The target was a cupin domain-containing protein from Actinomycetota.

Target sequence: MPKVSRETASEAVSLEGLDVRTEHLEGGYSVCFESHSADADIAGLFKGLPDDRCQVPRWGYVLEGMIAFRFADGEETYVAGDAYYVPPGHTPVHYAGAEIVEFSPTEGLRETIAVVIGNLKSAGAAR

Starting nanobody, numbered sequentially along the chain: QVQLQESGGGLVQAGGSLRLSCAASGSTSGIRLMGWYRQAPGKLRELVAAIMTSGTAIYADSVKGRFTISRDNAKNTVYLQMNSLKAEDTAVYYCNARSKVRGIYSAYWGQGTQVTVSS

Predicted structure:
């Protein structure tokens, strides 16, 4: 049976404050191993998605630290040792020192990543 | 190998205050998250508050505005200031620490300290 670790995942994105390693699995789901090294509310990176929020559901586990997700009507925070489900319509808040593993539908994830990366490139070109 | 020692529990009247302390000793350099959980009889253990080494803190909704978590990183000690105590705050309070050392994630628990709020 296939398995993947952070060290063996085939895709990587390394940016200021964020390291994400991704593997696309059988069954239409992807796994992301994320390390956050800066406190950041990254809601702005989701501009252009429906309601300017991530519409991909997430199933995750906090290995270390904490992470929050903001919705139109509130916020939920998860800490090391929590497993979580986050429904569509969220944006993440990162806290330095957090490490998580998340699973999500591959098709929606790829679409979301494309928008996020586009927004990062536009932010890097801004004066 | 982290040991957690709680102190400060006891009996207090409703509306009163208590301050809990939890000192971490041993191999503490990998600790990034400390916090307090509580468990009342017949209930599951629940998170009360947690704090990162950065000072960023979170609280359960039931204690927001009444409880304050803080930490002294130099002493490896976390504090829980509990104000406006209610009967429903009666529980055993457990200190928890989460650490990562060389890729290994560990959780450590204190023995617990009883908080009893009388009416």
């Amino acid at each position: 049976m296939p398995k993947v670790s952070r060290e063996t995942a085939s895709e990587a994105v390394s940016l200021e404050g964020l390291d994400v390693r991704t593997e696309h699995l059988e069954g239409g789901y992807s796994v992301c191993f994320e390390s956050h090294s800066a406190d950041a509310d990254i809601a702005g990176l989701f501009k252009g998605l429906p309601d300017d929020r991530c519409q991909v559901p997430r199933w995750g586990y906090v290995l270390e630290g904490m992470i929050a997700f903001r919705f139109a009507d509130g916020e939920e925070t998860y800490v090391a040792g929590d497993a979580y489900y986050v429904p569509p319509g969220h944006t993440p808040v990162h806290y330095a020192g957090a490490e998580i593993v998340e699973f999500s539908p591959t098709e929606g994830l790829r679409e979301t990543i494309a928008v996020v990366i586009g927004n990062l490139k536009s932010a890097g070109a801004a004066r | 190998q982290v040991q957690l020692q709680e102190s400060g529990g006891g009996l207090v009247q409703a509306g009163g205050s208590l301050r809990l302390s939890c000192a971490a000793s041993g191999s503490t350099s990998g600790i990034r998250l400390m916090g307090w959980y509580r468990q009342a009889p017949g209930k599951l253990r629940e998170l009360v508050a947690a704090i990162m080494t950065s000072g960023t803190a979170i609280y359960a909704d039931s204690v927001k505005g009444r409880f304050t978590i803080s930490r002294d990183n130099a002493k490896n000690t976390v504090y829980l200031q509990m104000n406006s105590l209610k009967a429903e705050d009666t529980a055993v309070y457990y200190c928890n620490a989460r650490s990562k050392v060389r890729g290994i994630y560990s959780a450590y628990w204190g023995q617990g300290t009883q908080v009893t709020v009388s009416s």

All structures and binding outcomes below were computed, and none was measured in an experiment.

## Mutant 1

R32K/M52R/I58L gave a much lower predicted affinity than the starting nanobody, which remained the parent. In the parent, CDR1 residue R32 lay against target E64 and formed a salt bridge with target E99. In CDR2, M52 covered target G65, M66 and G97, while I58 met target M66, T77 and V79. The mutant could not be docked reliably. A charged arginine may have suited the largely nonpolar patch poorly, although the replacements were not separated.

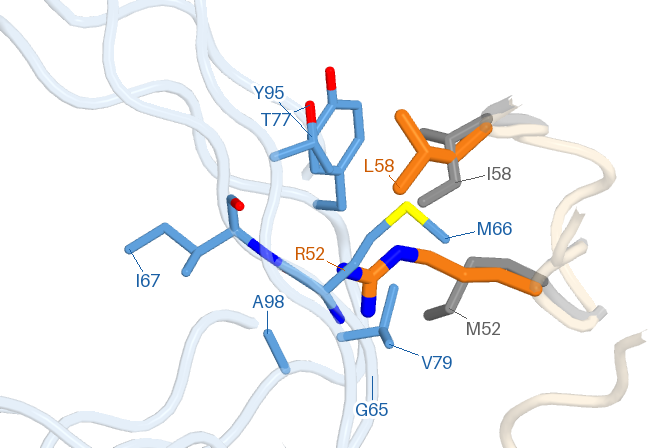
I58L and M52R on the parent's pose near target G65, M66, T77 and V79, with old side chains gray, new ones orange and target residues blue. Each close-up shows one of several predicted models, with close polar atoms joined by dashes; the text counts only contacts that most of the models share.

## Mutant 2

L33F/S99H/K100R was predicted to destabilize the complex severely. The parent's L33 had only grazed target E64 to M66, V79 and A80, its S99 had skimmed target E64, and its K100 had paired with target E99. No credible binding mode emerged. Since arginine preserved the charge, crowding by the new rings was one possible cause.

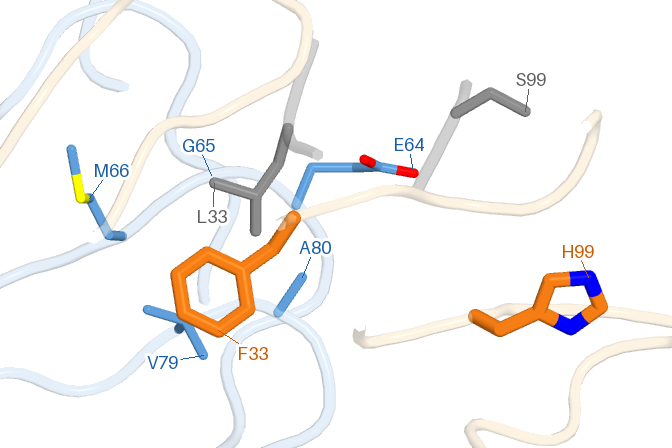
L33F and S99H beside target E64, G65, M66, V79 and A80.

## Mutant 3

With L33Y/R98S/K100S, predicted affinity fell sharply and the nanobody's placement became uncertain. In CDR3, serine could not be expected to reproduce either the reach of R98 to target A80 or the salt bridge from K100 to target E99. Position 33 also received another bulky ring.

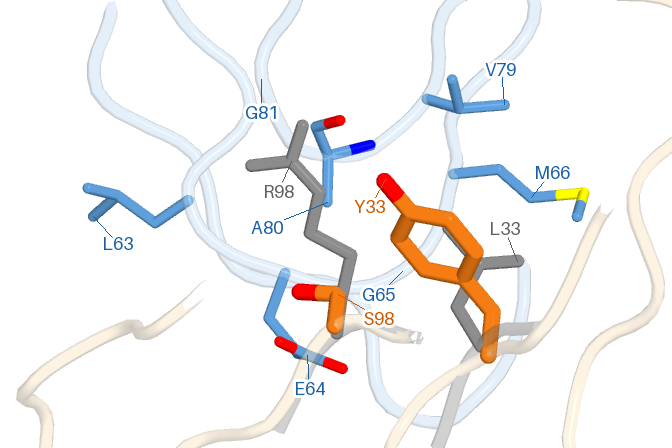
L33Y and R98S on the parent's pose near target E64, M66, V79 and A80.

## Mutant 4

A50P/R98N/K100F was also predicted to be strongly destabilizing, and yielded no dependable pose. Two positive charges left CDR3, including the partner of target E99. Proline at binder position 50, where alanine had brushed target V79, may additionally have distorted the strand leading into CDR2.

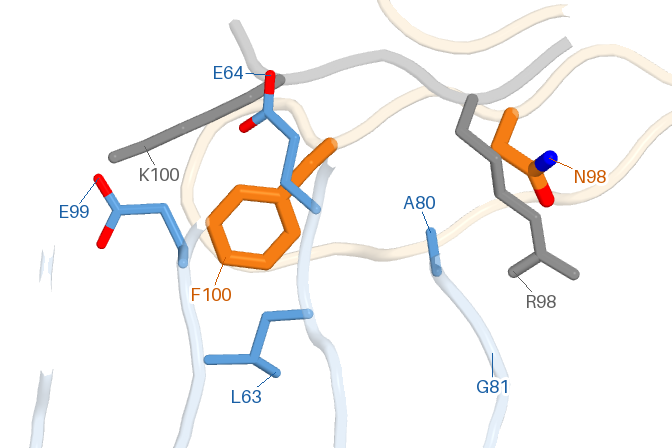
K100F and R98N near target E64, A80 and E99.

## Mutant 5

For L33I/Y59I/Y105W, predicted affinity was higher, and this mutant became the parent. I33 rested firmly on target G65, M66 and V79, which leucine had only grazed. Binder position 59 made no lasting contact with either side chain. In CDR3, Y105 had lain against target L63, E64 and E99 and hydrogen-bonded to E99. W105 instead hydrogen-bonded to the backbone of target L63 and covered target E64, A80 and G81, an arrangement suited to a broad ring bearing an NH donor.

The nanobody also shifted on the target. Its R32 exchanged packing against target E64 for a salt bridge, and K100 paired with the same glutamate. Binder L47 moved from target V79 to T77, and I58 reached target Y95. Binder R98 gave up packing against target A80 but now hydrogen-bonded to its backbone, lay against V79 and formed a salt bridge with D82. The gain could not be assigned to any one replacement.

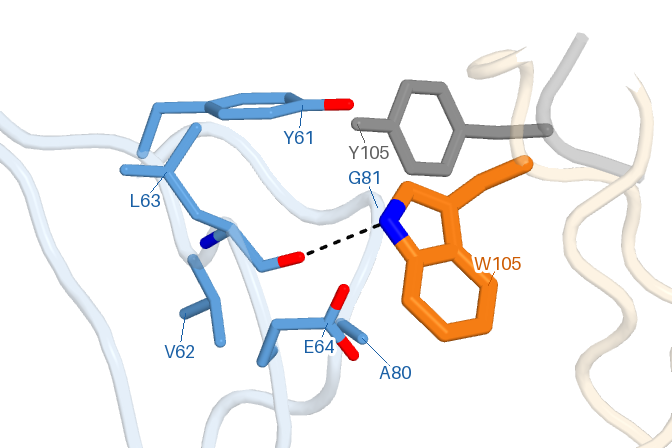
Y105W near target L63, E64, A80 and G81, with the old binder superposed on the new pose.

## Mutant 6

Relative to the new parent, A50R/T56I/R98P had a far lower predicted affinity. Proline could supply neither the hydrogen bond nor the charge with which R98 had engaged target A80 and D82. A long arginine replaced A50 at the edge of target M66, and T56 lost its hydroxyl beside target Y95. With no reliable model of the complex, their contributions stayed unresolved.

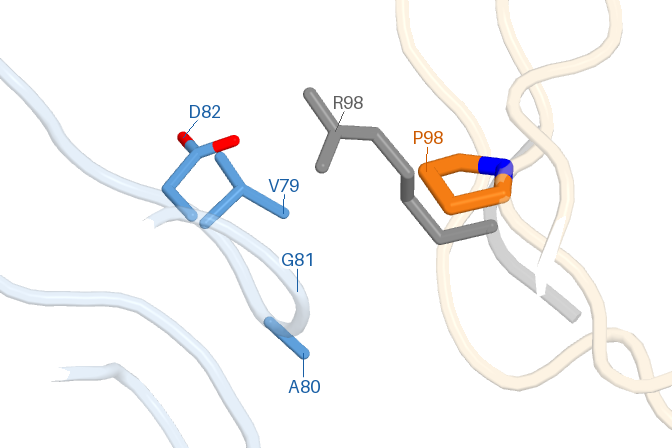
R98P on the parent's pose beside target V79, A80, G81 and D82.

## Mutant 7

A large destabilization was predicted for R32I/A50D/R98K, which did not dock convincingly. Isoleucine removed a charge partner of target E64, and aspartate put a negative charge near the nonpolar target M66. Lysine kept the charge at binder position 98, but may have been unable to engage the target's A80 backbone and D82 together as arginine had.

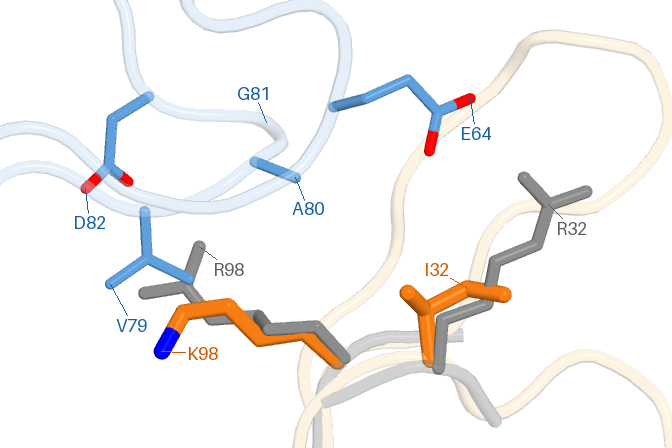
R98K and R32I on the parent's pose near target E64, A80 and D82.

## Mutant 8

The single replacement M52E lowered predicted affinity. Methionine had spread across target G65, M66 and G97, whereas glutamate retained only M66. Glycines leave the backbone exposed for close packing, and a flexible nonpolar side chain probably covered this surface better than a carboxylate, which is costly to remove from water.

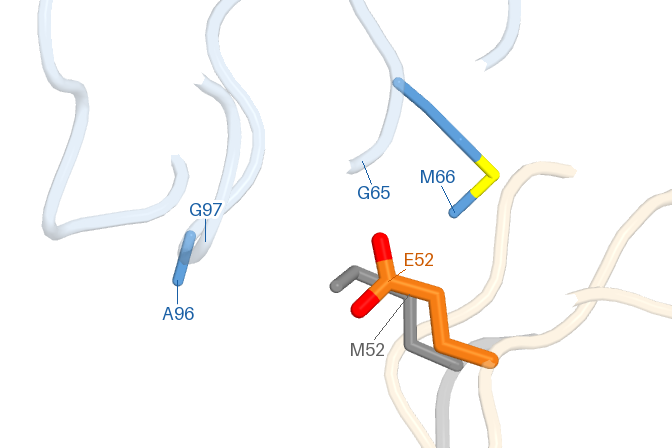
M52E beside target G65, M66, A96 and G97.

## Mutant 9

A57T alone was predicted to destabilize the complex greatly, leaving no trustworthy pose. This CDR2 alanine had made only glancing contact with target M66 and Y95, which did not explain so large an effect. The branched threonine may have disturbed the neighboring binder residues T56 and I58.

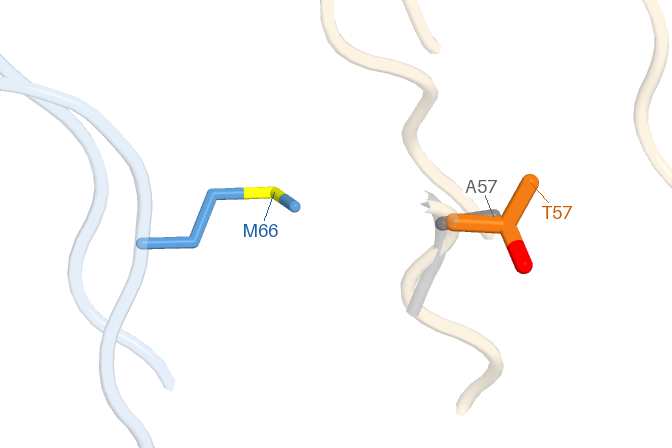
A57T on the parent's pose beside target M66.

## Mutant 10

Predicted affinity was much lower for R32S/A57T/R98T, and its binding mode was unresolved. Short, neutral side chains replaced the arginines that had paired with target E64 and D82. Because A57T had been sufficient for a comparable loss, this mutant said little about the arginines themselves.

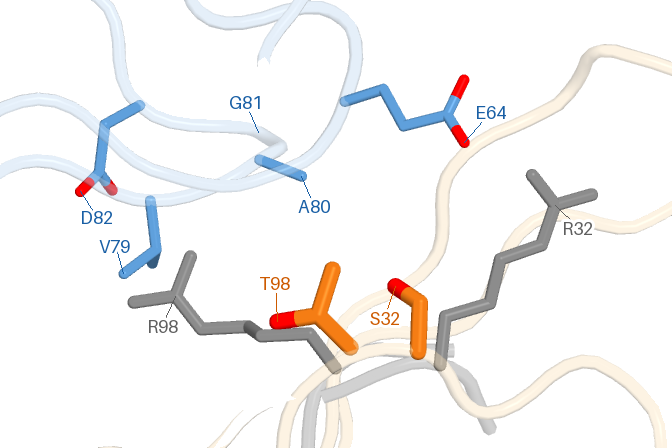
R98T and R32S near target E64, A80 and D82.

## Mutant 11

I33L/R102G/A107N markedly reduced predicted affinity and gave no well-defined complex. Of these binder positions, only 33 had been in steady contact, with target G65, M66 and V79. Leucine may have fitted there less closely, but the starting nanobody had accommodated it, so a change in the shape or flexibility of CDR3 was also plausible.

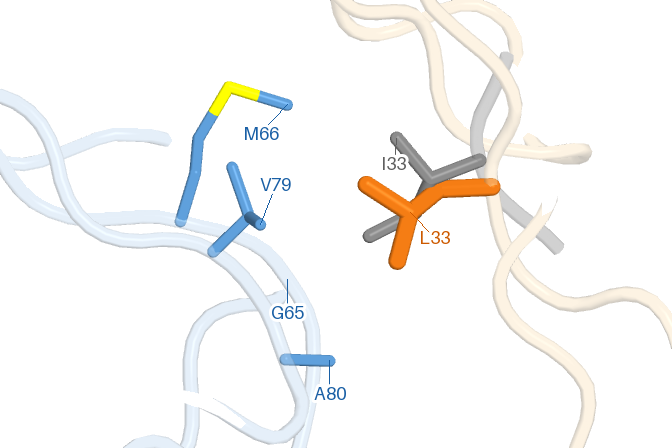
I33L beside target G65, M66, V79 and A80.

## Mutant 12

On its own, W105F was predicted to be highly destabilizing, and no reliable pose was found. Phenylalanine remained aromatic but offered less surface to target E64, A80 and G81 and had no donor for the target L63 backbone. Both the tryptophan and the earlier tyrosine had formed a hydrogen bond, suggesting that a plain nonpolar ring was insufficient here.

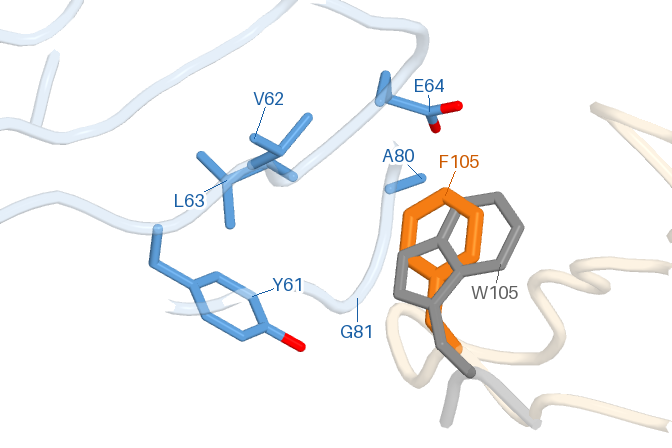
W105F near target L63, E64, A80 and G81.

## Mutant 13

R32F/R98Q/K100P led to a steep drop in predicted affinity. The parent's R32 and K100 had paired with target E64, and its R98 with target D82. None of the new side chains was charged, which probably contributed to the absence of a credible pose, although proline could also have reshaped CDR3.

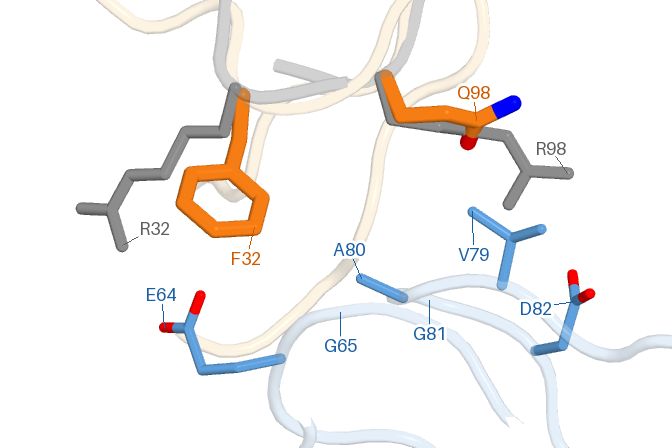
R98Q and R32F on the parent's pose near target E64, A80 and D82.

## Mutant 14

The combination I33L/I58F/I59Y was predicted to destabilize the complex substantially and could not be placed with confidence. It restored the starting residues at binder positions 33 and 59 and introduced a rigid ring where I58 had met target M66, T77 and Y95. The ring may have fitted poorly, but the reversions could also have mattered.

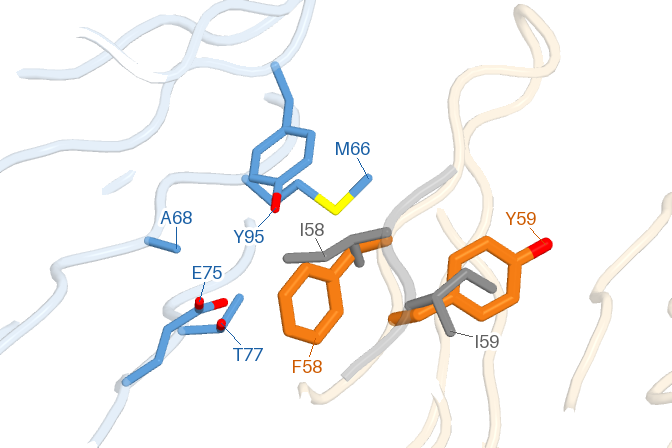
I58F and I59Y with target M66, E75, T77 and Y95.

## Mutant 15

With I58M, predicted affinity was much higher, and the mutant was carried forward as the parent. Methionine contacted target M66, T77 and Y95, just as isoleucine had, while binder I33 lost its packing against target M66. The contacts therefore did not account for the gain. An unbranched, flexible side chain may have conformed more closely to the same surface.

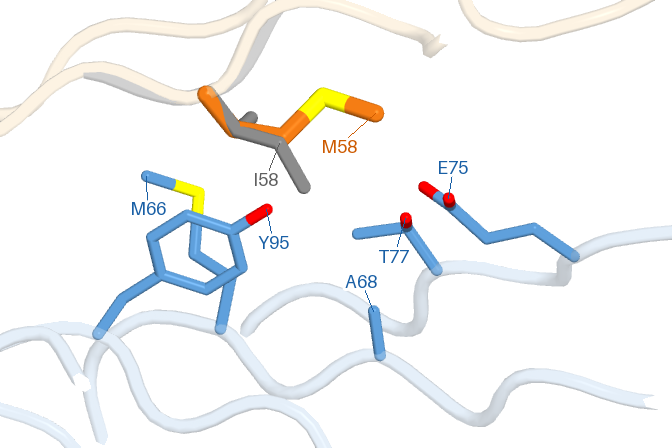
I58M beside target M66, T77 and Y95.

## Mutant 16

T56S was predicted to destabilize the complex relative to this parent. Threonine had rested on target Y95, whereas serine lost that contact and hydrogen-bonded to target D39. Binder M52 also lost contact with target G97. The packing supported by the threonine methyl group was apparently worth more than the new, probably solvent-exposed, hydrogen bond.

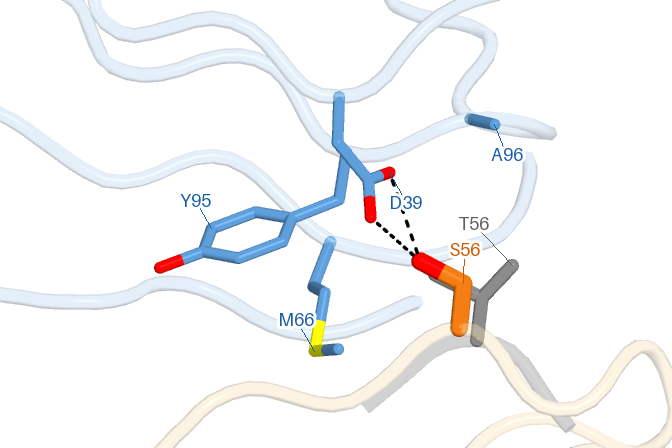
T56S near target D39, M66, Y95 and A96.

## Mutant 17

For R32H/M58V/R98Y, predicted affinity was far lower and docking was inconclusive. Valine shortened the side chain that had spanned target M66, T77 and Y95. Histidine, mostly uncharged at neutral pH, and tyrosine were unlikely to maintain the salt bridges to target E64 and D82. Any of these changes could have contributed.

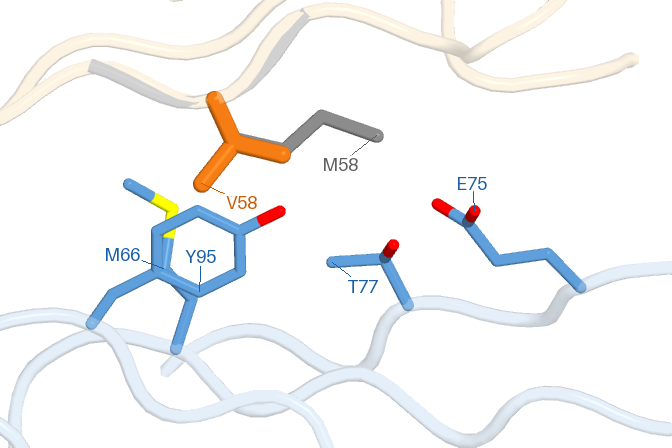
M58V on the parent's pose beside target M66, T77 and Y95.

## Mutant 18

R32S/R98P/K100T was predicted to destabilize the complex severely, again without a dependable pose. It removed the binder's positive charges facing target E64 and D82, along with the side chain that had hydrogen-bonded to the target A80 backbone. The result was consistent with a need for basic residues here, without isolating any one.

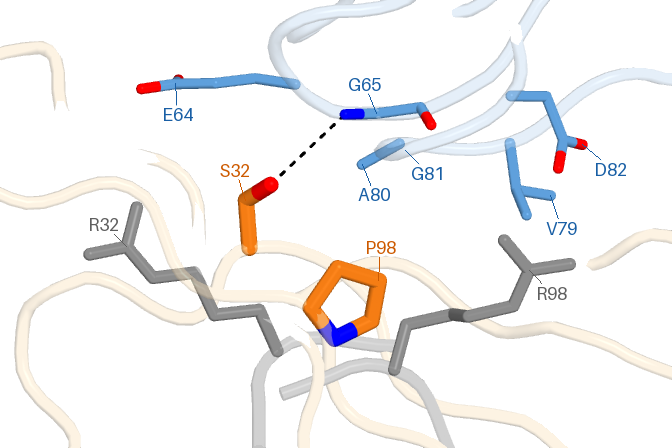
R98P and R32S near target E64, V79, A80 and D82.

## Overall best design

Mutant 15 was the best design. It differed from the starting nanobody by L33I/I58M/Y59I/Y105W, had a much higher predicted affinity and formed a confidently modelled interface.

Final sequence: QVQLQESGGGLVQAGGSLRLSCAASGSTSGIRIMGWYRQAPGKLRELVAAIMTSGTAMIADSVKGRFTISRDNAKNTVYLQMNSLKAEDTAVYYCNARSKVRGIWSAYWGQGTQVTVSS

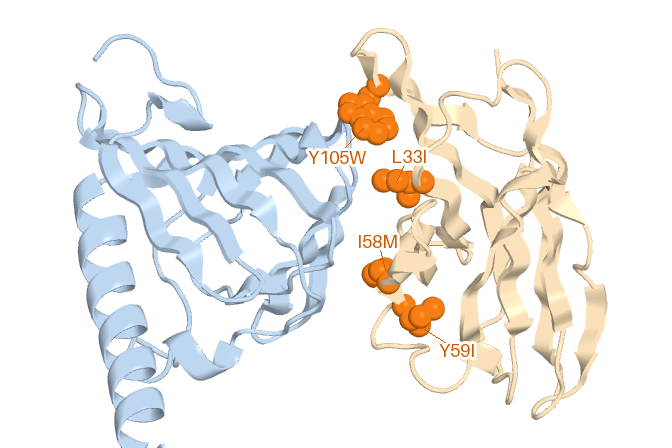
The whole final complex, with the target pale blue, the binder pale orange and side chains that differ from the start shown as orange spheres.

## What the predictions favored

The predictions favored flexible nonpolar side chains around target M66, with binder M52 over target G65, M66 and G97, and binder M58 against target M66, T77 and Y95. Binder T56 beside target Y95 and a small A57 were also preferred, as was W105, which combined a broad ring with a hydrogen bond to the target L63 backbone. Single replacements supported each of these choices.

The evidence for binder I33, against target G65 and V79, came only from combined replacements. The same held for the basic residues: R32 and K100 facing target E64, and R98 engaging target V79, A80 and D82. In the framework, L47 met target T77 and D61 paired with target R70. Like charges remained close, binder D61 to target E75 and binder K64 to target R70, but none of these framework positions was varied.

The predictions argued against a negative charge at binder position 52, loss of the methyl group at 56, threonine at 57 and a ring without a hydrogen-bond donor at 105. Less directly, they disfavored stripping the positive charges that faced the target's acidic residues.